# Fitting a nanobody to a DUF6980 protein

How does a binder grip a surface that mixes charges, exposed backbone and greasy side chains? It must pair the polar groups it buries while covering the hydrophobic ones. This is the problem at a site on a DUF6980 domain-containing protein from Frankineae bacterium MT45.

Target sequence: MSDEPPHMCEGMARALADLDVPVLYFDRFREYSIRVEDGGSASLAIEYCPFCGIELPSSLRVQWFDRLDQLGLEPESSALPLDLRTGAWWRRPPEPSGR

Starting nanobody: QVQLVESGGGLVQAGGSLKVSCAASGRSSYIEIMAWFRQAPGKEREFVSGISKDGRTGYADSVKGRFTISRDNTKNTVSLQMDSLKPEDTAVYYCAAALRDYLNIDREKRYHYWGQGTQVTVSS

The two are predicted to dock like this:
Amino acid sequence: MSDEPPHMCEGMARALADLDVPVLYFDRFREYSIRVEDGGSASLAIEYCPFCGIELPSSLRVQWFDRLDQLGLEPESSALPLDLRTGAWWRRPPEPSGR
Amino acid sequence: QVQLVESGGGLVQAGGSLKVSCAASGRSSYIEIMAWFRQAPGKEREFVSGISKDGRTGYADSVKGRFTISRDNTKNTVSLQMDSLKPEDTAVYYCAAALRDYLNIDREKRYHYWGQGTQVTVSS
Repeated sequence: MSDEPPHMCEGMARALADLDVPVLYFDRFREYSIRVEDGGSASLAIEYCPFCGIELPSSLRVQWFDRLDQLGLEPESSALPLDLRTGAWWRRPPEPSGR
Repeated sequence: QVQLVESGGGLVQAGGSLKVSCAASGRSSYIEIMAWFRQAPGKEREFVSGISKDGRTGYADSVKGRFTISRDNTKNTVSLQMDSLKPEDTAVYYCAAALRDYLNIDREKRYHYWGQGTQVTVSS
């Protein structure tokens, strides 16, 4: 499976590659954002591509936390499955129910 | 999982004041935005006020200047001080939380976690 962001128009690709442009993509949550330049790590999520105008894929941050709740895990747990540390968990088809 | 519990609702006369509070528990350290929405009978739920973890606030036009939101990040609580209350402010007030900051924090779809609500009634 590709590790590329699901939306990569020419403008977005240039922006994500340019360290001076504060557009970010976080693959674990499939989430696009704009960095807040306050010296910290704050950012603001966006829903539309500022370069081509299309609606971006929705963030999966809530779904990720819901998955952790189902597993009884904390985000910092050493038992966190490797696929939940990257975008693998949302790129892989859901596993069949064990029942 | 985040649990939100509102408190402080009640009956107050027009022109009076009331403070509602909301306590977050569970995964509450991951909350970026806390907000208040309200719903009067027969109306859609509407944004009242919100506050980000870094203190950026927003207010609905109808409450601006009368309501003040505040947040304690150590206790993961949000409070809404409501002054100069009007009968039109009568509603169930809901606490809501989002795990992500957005510039437009007045959109209901941003909020995944909701309290059960507290009734505020303003008599004429």

All structures and changes in binding here are predictions, not measurements. Numbering runs sequentially along each chain rather than by an antibody scheme, and residues are the binder's unless assigned to the target.

Initially, the binder's CDR1 loop meets the target around Phe65 and Glu74, while CDR3 spans the target's Glu31, Ser43 to Glu47, and the helix bearing Arg61. Each candidate is made from the best design so far, the incumbent, and compared with it.

## CDR3 and the target's loop

Is Y102P likely to make the binder stickier?

Result: No, likely less sticky. Tyr102 in CDR3 rests against the target's Ala45 and Glu47, whereas the candidate has no reliable pose. Proline removes the aromatic ring and constrains the backbone, and either could matter. The starting design stays.

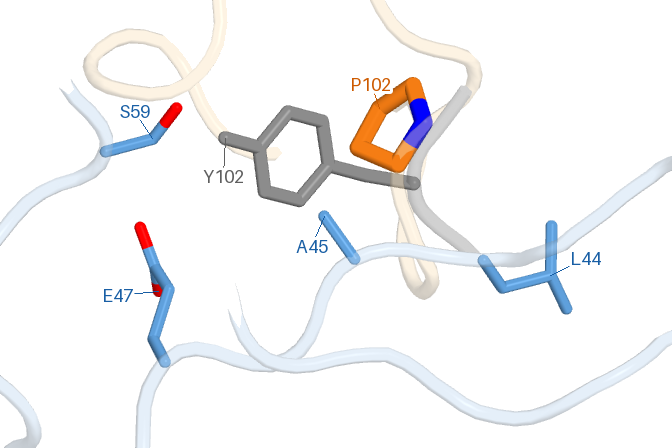
Y102P beside target Leu44, Ala45, Glu47 and Ser59; close-ups show old side chains gray, new ones orange and target residues blue. Only one of the repeated predictions is pictured each time, with dashes for its possible hydrogen bonds; some don't hold up in repeat predictions, and the text doesn't count them.

What happens to binding with R110Y?

Result: It probably improves, and this candidate becomes the incumbent. Arg110 forms a salt bridge with the target's Glu47, while tyrosine only grazes that residue and Ala45. Elsewhere, Asp101 trades its backbone bond to target Ala45 for a hydrogen bond to target Ser41, and Tyr30 gains one to target Glu74. The benefit may lie in this rearrangement.

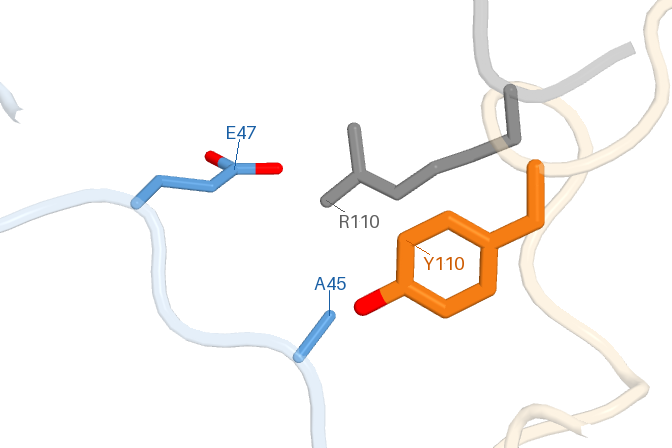
R110Y with target Ala45 and Glu47.

In which direction does L103Y shift affinity?

Result: Likely upward, so Tyr103 is carried forward. Both residues lie on the target's Val36, Ala42 and Leu44 and pair backbones with its Ser43. The broader ring plausibly covers this hydrophobic patch better. Arg100 also switches a hydrogen bond from target Ser43 to the backbone of target Tyr32.

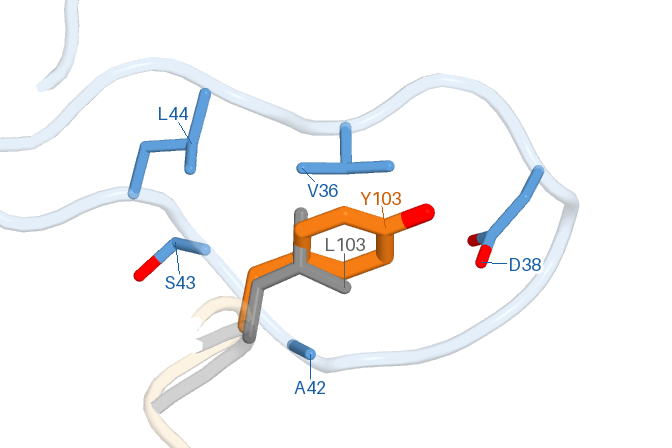
L103Y with target Val36, Ala42, Ser43 and Leu44.

Does R100Y/D101Q damage binding?

Result: It does; predicted binding suffers badly, and no dependable pose emerges. In the incumbent, Arg100 makes a salt bridge with the target's Glu31, and Asp101 hydrogen-bonds along the target's Ser41 to Ser43. Both polar anchors change together, so their shares of the loss are unknown.

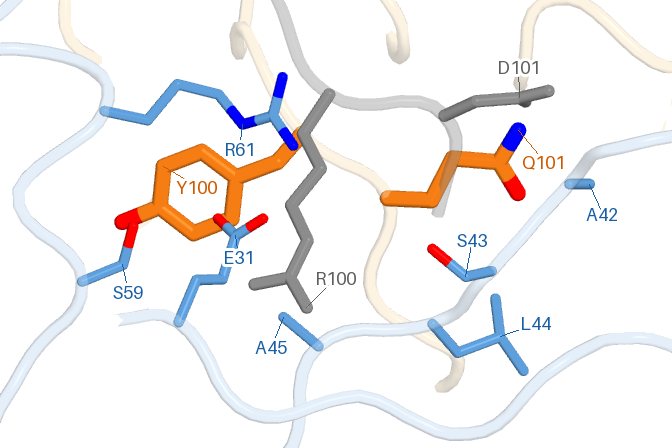
R100Y/D101Q with target Glu31, Ala42, Ser43, Ala45 and Arg61.

Is R100V likely to make the binder stickier?

Result: No, likely far less sticky. Valine still touches the target's Arg61 but loses the salt bridge to its Glu31, the bond to its Tyr32 backbone and the packing on its Ala45. Arginine's reach and charge apparently outweigh any repulsion from target Arg61.

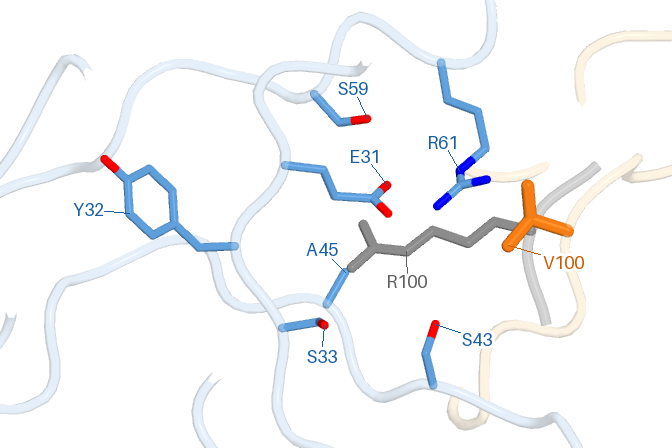
R100V with target Glu31, Tyr32, Ala45 and Arg61.

What happens to binding with Y110F?

Result: It probably deteriorates, so Tyr110 stays. Phenylalanine sits more fully against the target's Ala45 than tyrosine does. The missing hydroxyl has no evident hydrogen-bond partner on the target, leaving the loss unexplained.

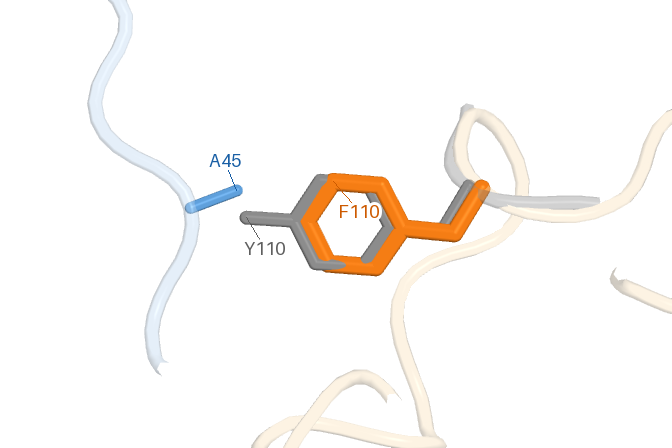
Y110F with target Ala45.

## CDR1 and the middle of CDR3

In which direction does S28A/N104E shift affinity?

Result: Likely upward, and both mutations enter the incumbent. Position 28 in CDR1 makes no lasting target contact either way. In CDR3, Glu104 lies against the target's Leu44, which Asn104 only brushes. Its longer side chain may help, but this pair cannot separate the two effects.

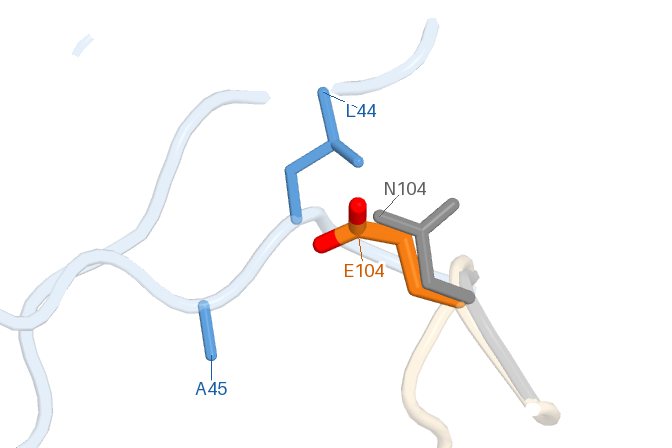
N104E with target Leu44 and Ala45.

Does I105L damage binding?

Result: It does; predicted binding falls sharply. Neither isomer steadily touches the target, yet Leu99 leaves target Arg61, Arg100 exchanges its bond to target Tyr32 for others, and Asp101 loses target Ser41. Isoleucine's branching may support the shape of CDR3, and it is kept.

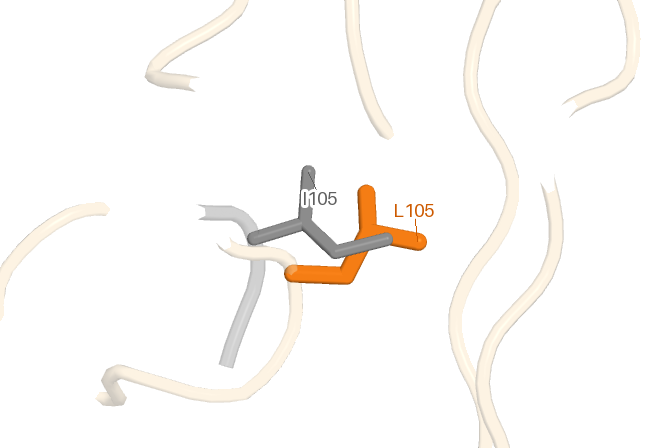
I105L, with no target residue near enough to draw.

Is L99Y/Y103N likely to make the binder stickier?

Result: No, likely much less sticky, with no trustworthy pose. The incumbent's Leu99 nestles against Arg61, Val62 and Phe65 on the target's helix. Tyrosine may crowd that spot, while a small, polar Asn103 seems ill suited to the target's hydrophobic patch. Either could be responsible.

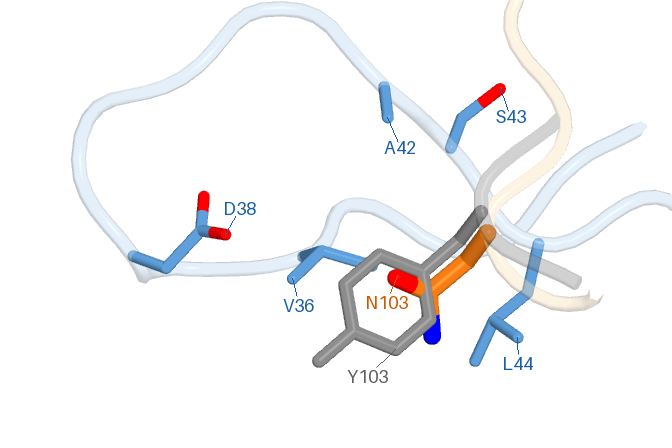
Y103N overlaid on the earlier design's pose, with target Val36, Ala42, Ser43 and Leu44.

What happens to binding with Y103L?

Result: It probably deteriorates. Restoring leucine preserves the backbone pairing with target Ser43, but contact with target Val36 disappears, as does the bond from Arg100 to target Tyr32. This agrees with the earlier gain from a ring here.

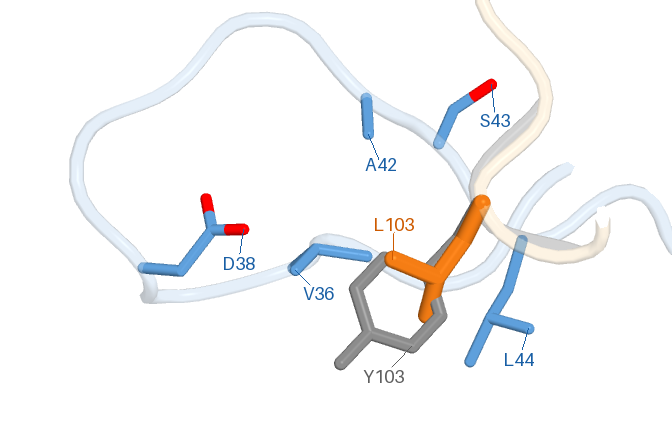
Y103L with target Val36, Ala42, Ser43 and Leu44.

In which direction does Y102F/E104N shift affinity?

Result: Likely downward. Position 102 still touches the target's Ala45 and position 104 its Leu44, so contacts do not explain the drop. Losing the hydroxyl or the negative charge could matter; the incumbent keeps both.

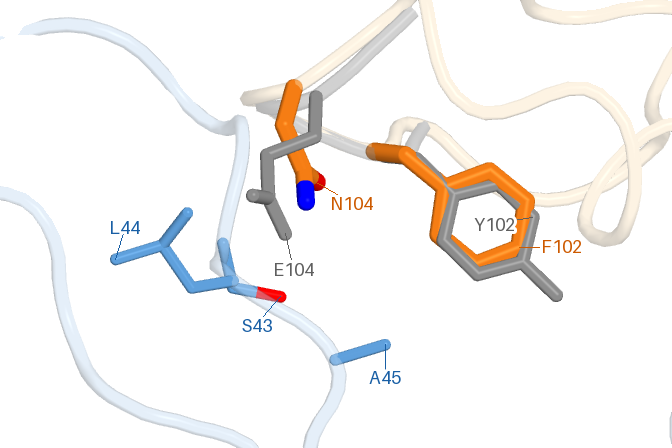
Y102F/E104N with target Ser43, Leu44 and Ala45.

Does Y30F/D101E damage binding?

Result: It does; predicted binding suffers heavily. In CDR1, Phe30 stays on the target's Phe65 and Pro75 but lacks the hydroxyl that bonds to its Glu74 and Glu76. The longer Glu101 leaves target Ser41 to Ser43 for Leu44 and Ala45, and Tyr103 slips off target Val36 and Ala42. Two conservative mutations thus disturb two polar networks, and neither can be blamed alone.

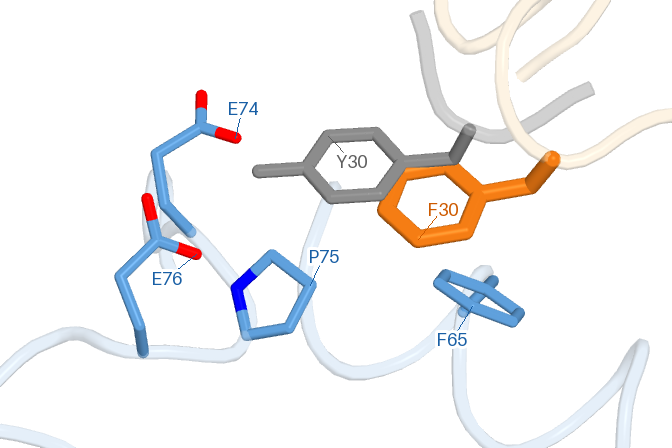
Y30F with target Phe65, Glu74, Pro75 and Glu76.

## The far end and centre of CDR3

Is H112V likely to make the binder stickier?

Result: No, likely about unchanged, and His112 stays. Both side chains lean on the target's Val62, suggesting that simple nonpolar contact suffices.

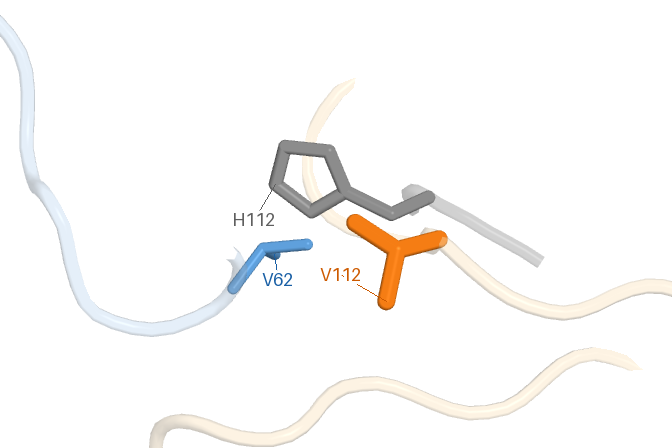
H112V with target Val62.

What happens to binding with Y102S/Y113L?

Result: It probably deteriorates severely, and the pose becomes uncertain. The incumbent's Tyr102 covers target Ala45, while Tyr113 just skims target Val62. Removing both rings may cost packing or loop support, but their roles are not separated.

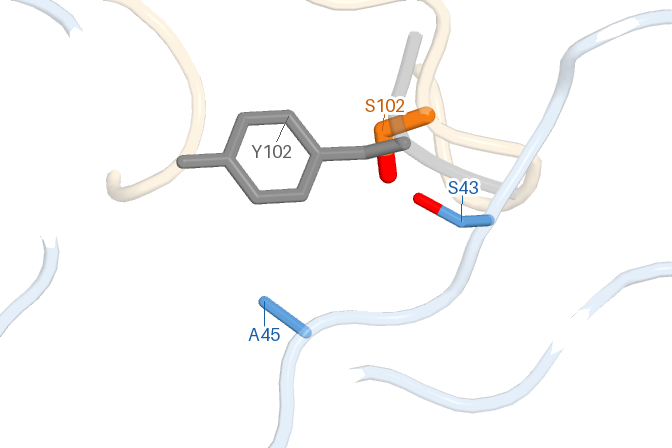
Y102S with target Ser43 and Ala45.

In which direction does Y103F shift affinity?

Result: Neither; affinity is likely much the same, and Tyr103 remains. Phenylalanine keeps the contacts with the target's Val36, Ala42 and Leu44 and the backbone pairing with its Ser43. The ring therefore seems to matter more than the hydroxyl.

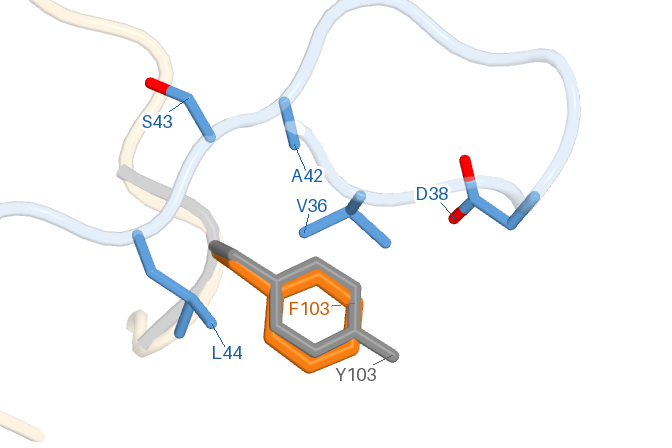
Y103F with target Val36, Ala42, Ser43 and Leu44.

Does L99Y/R100Y damage binding?

Result: It does; predicted binding drops steeply. Tyr99 retains only Phe65 on the target's helix. Tyr100 bonds to target Ser41 and Ser43 but gives up the salt bridge to target Glu31, while Asp101 and Tyr103 lose hydrogen bonds to that loop. The result fits the earlier cost of replacing Arg100, though Tyr99 may contribute.

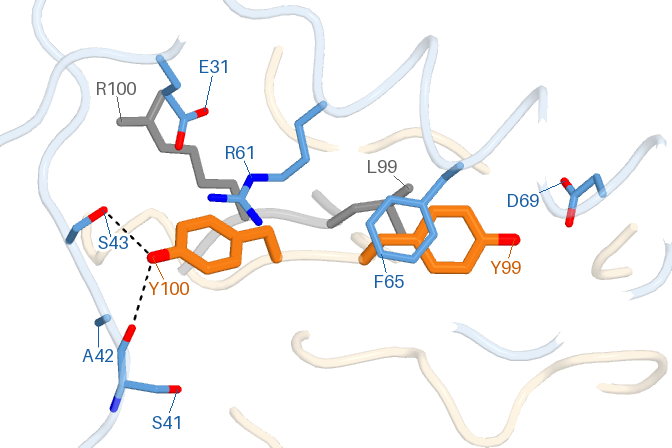
L99Y/R100Y with target Glu31, Ser41, Ser43, Arg61 and Phe65.

Is Y103G likely to make the binder stickier?

Result: No, likely less sticky. Glycine makes only glancing contact with the target's Leu44 and loses the backbone pairing with its Ser43. Leu99, Arg100 and Asp101 also shift contacts, suggesting that the ring helps seat the whole loop.

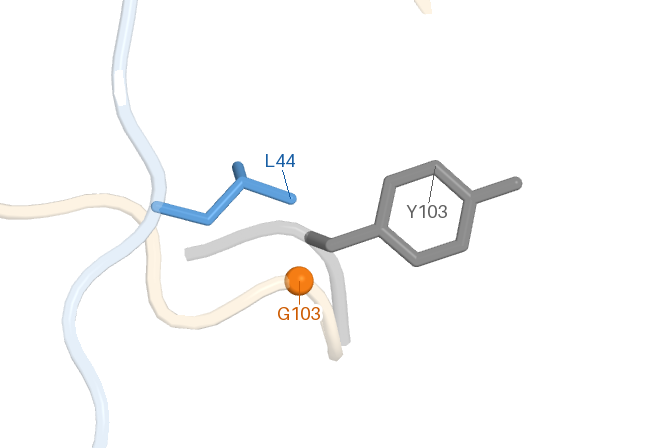
Y103G with target Leu44, the old binder overlaid on the new pose.

What happens to binding with Y102H?

Result: It probably stays level, and the incumbent stands. Histidine lightly touches the target's Ala42, Ser43 and Ala45, where tyrosine rests on Ala45. Another polar ring apparently serves here even without close packing.

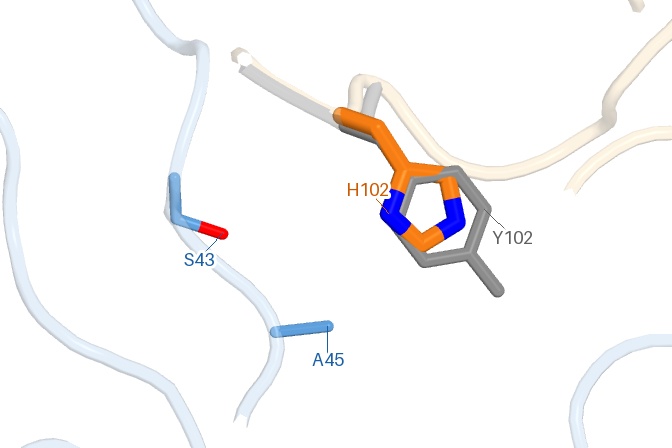
Y102H with target Ser43 and Ala45.

## The whole interface

The best design carries S28A/L103Y/N104E/R110Y. It is predicted to bind far better than the starting nanobody, with a confidently modelled interface.

Final sequence: QVQLVESGGGLVQAGGSLKVSCAASGRASYIEIMAWFRQAPGKEREFVSGISKDGRTGYADSVKGRFTISRDNTKNTVSLQMDSLKPEDTAVYYCAAALRDYYEIDREKYYHYWGQGTQVTVSS

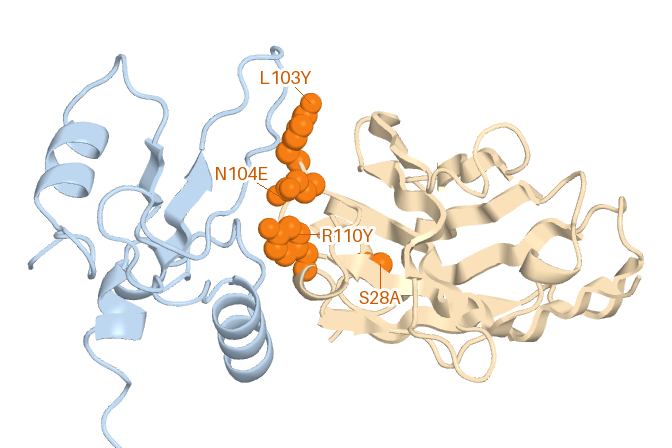
The final complex, with the target pale blue, the binder pale orange and side chains that differ from the start as orange spheres.

## What this target wants

The predictions favor a CDR3 that combines polar anchors with hydrophobic cover. Position 100 wants arginine, reaching the target's Glu31. Position 103 wants an aromatic ring, tyrosine or phenylalanine, over the target's Val36, Ala42 and Leu44. Tyrosine is preferred to arginine or phenylalanine at 110, and Ile105 is worth keeping despite having no steady target contact. Position 102 accepts tyrosine or histidine, and 112 histidine or valine.

Evidence from paired mutations, which is less specific, favors Leu99 on the target's helix, the short Asp101 along its loop, Tyr30 bonding to its Glu74 and Glu76, and Ala28 together with Glu104. Arg27 and Lys109 form modelled salt bridges to the target's acidic residues but remain untested.

The predictions argue against removing the charge at 100, shrinking 103, placing proline at 102, or assuming that a swap as mild as isoleucine to leucine is harmless.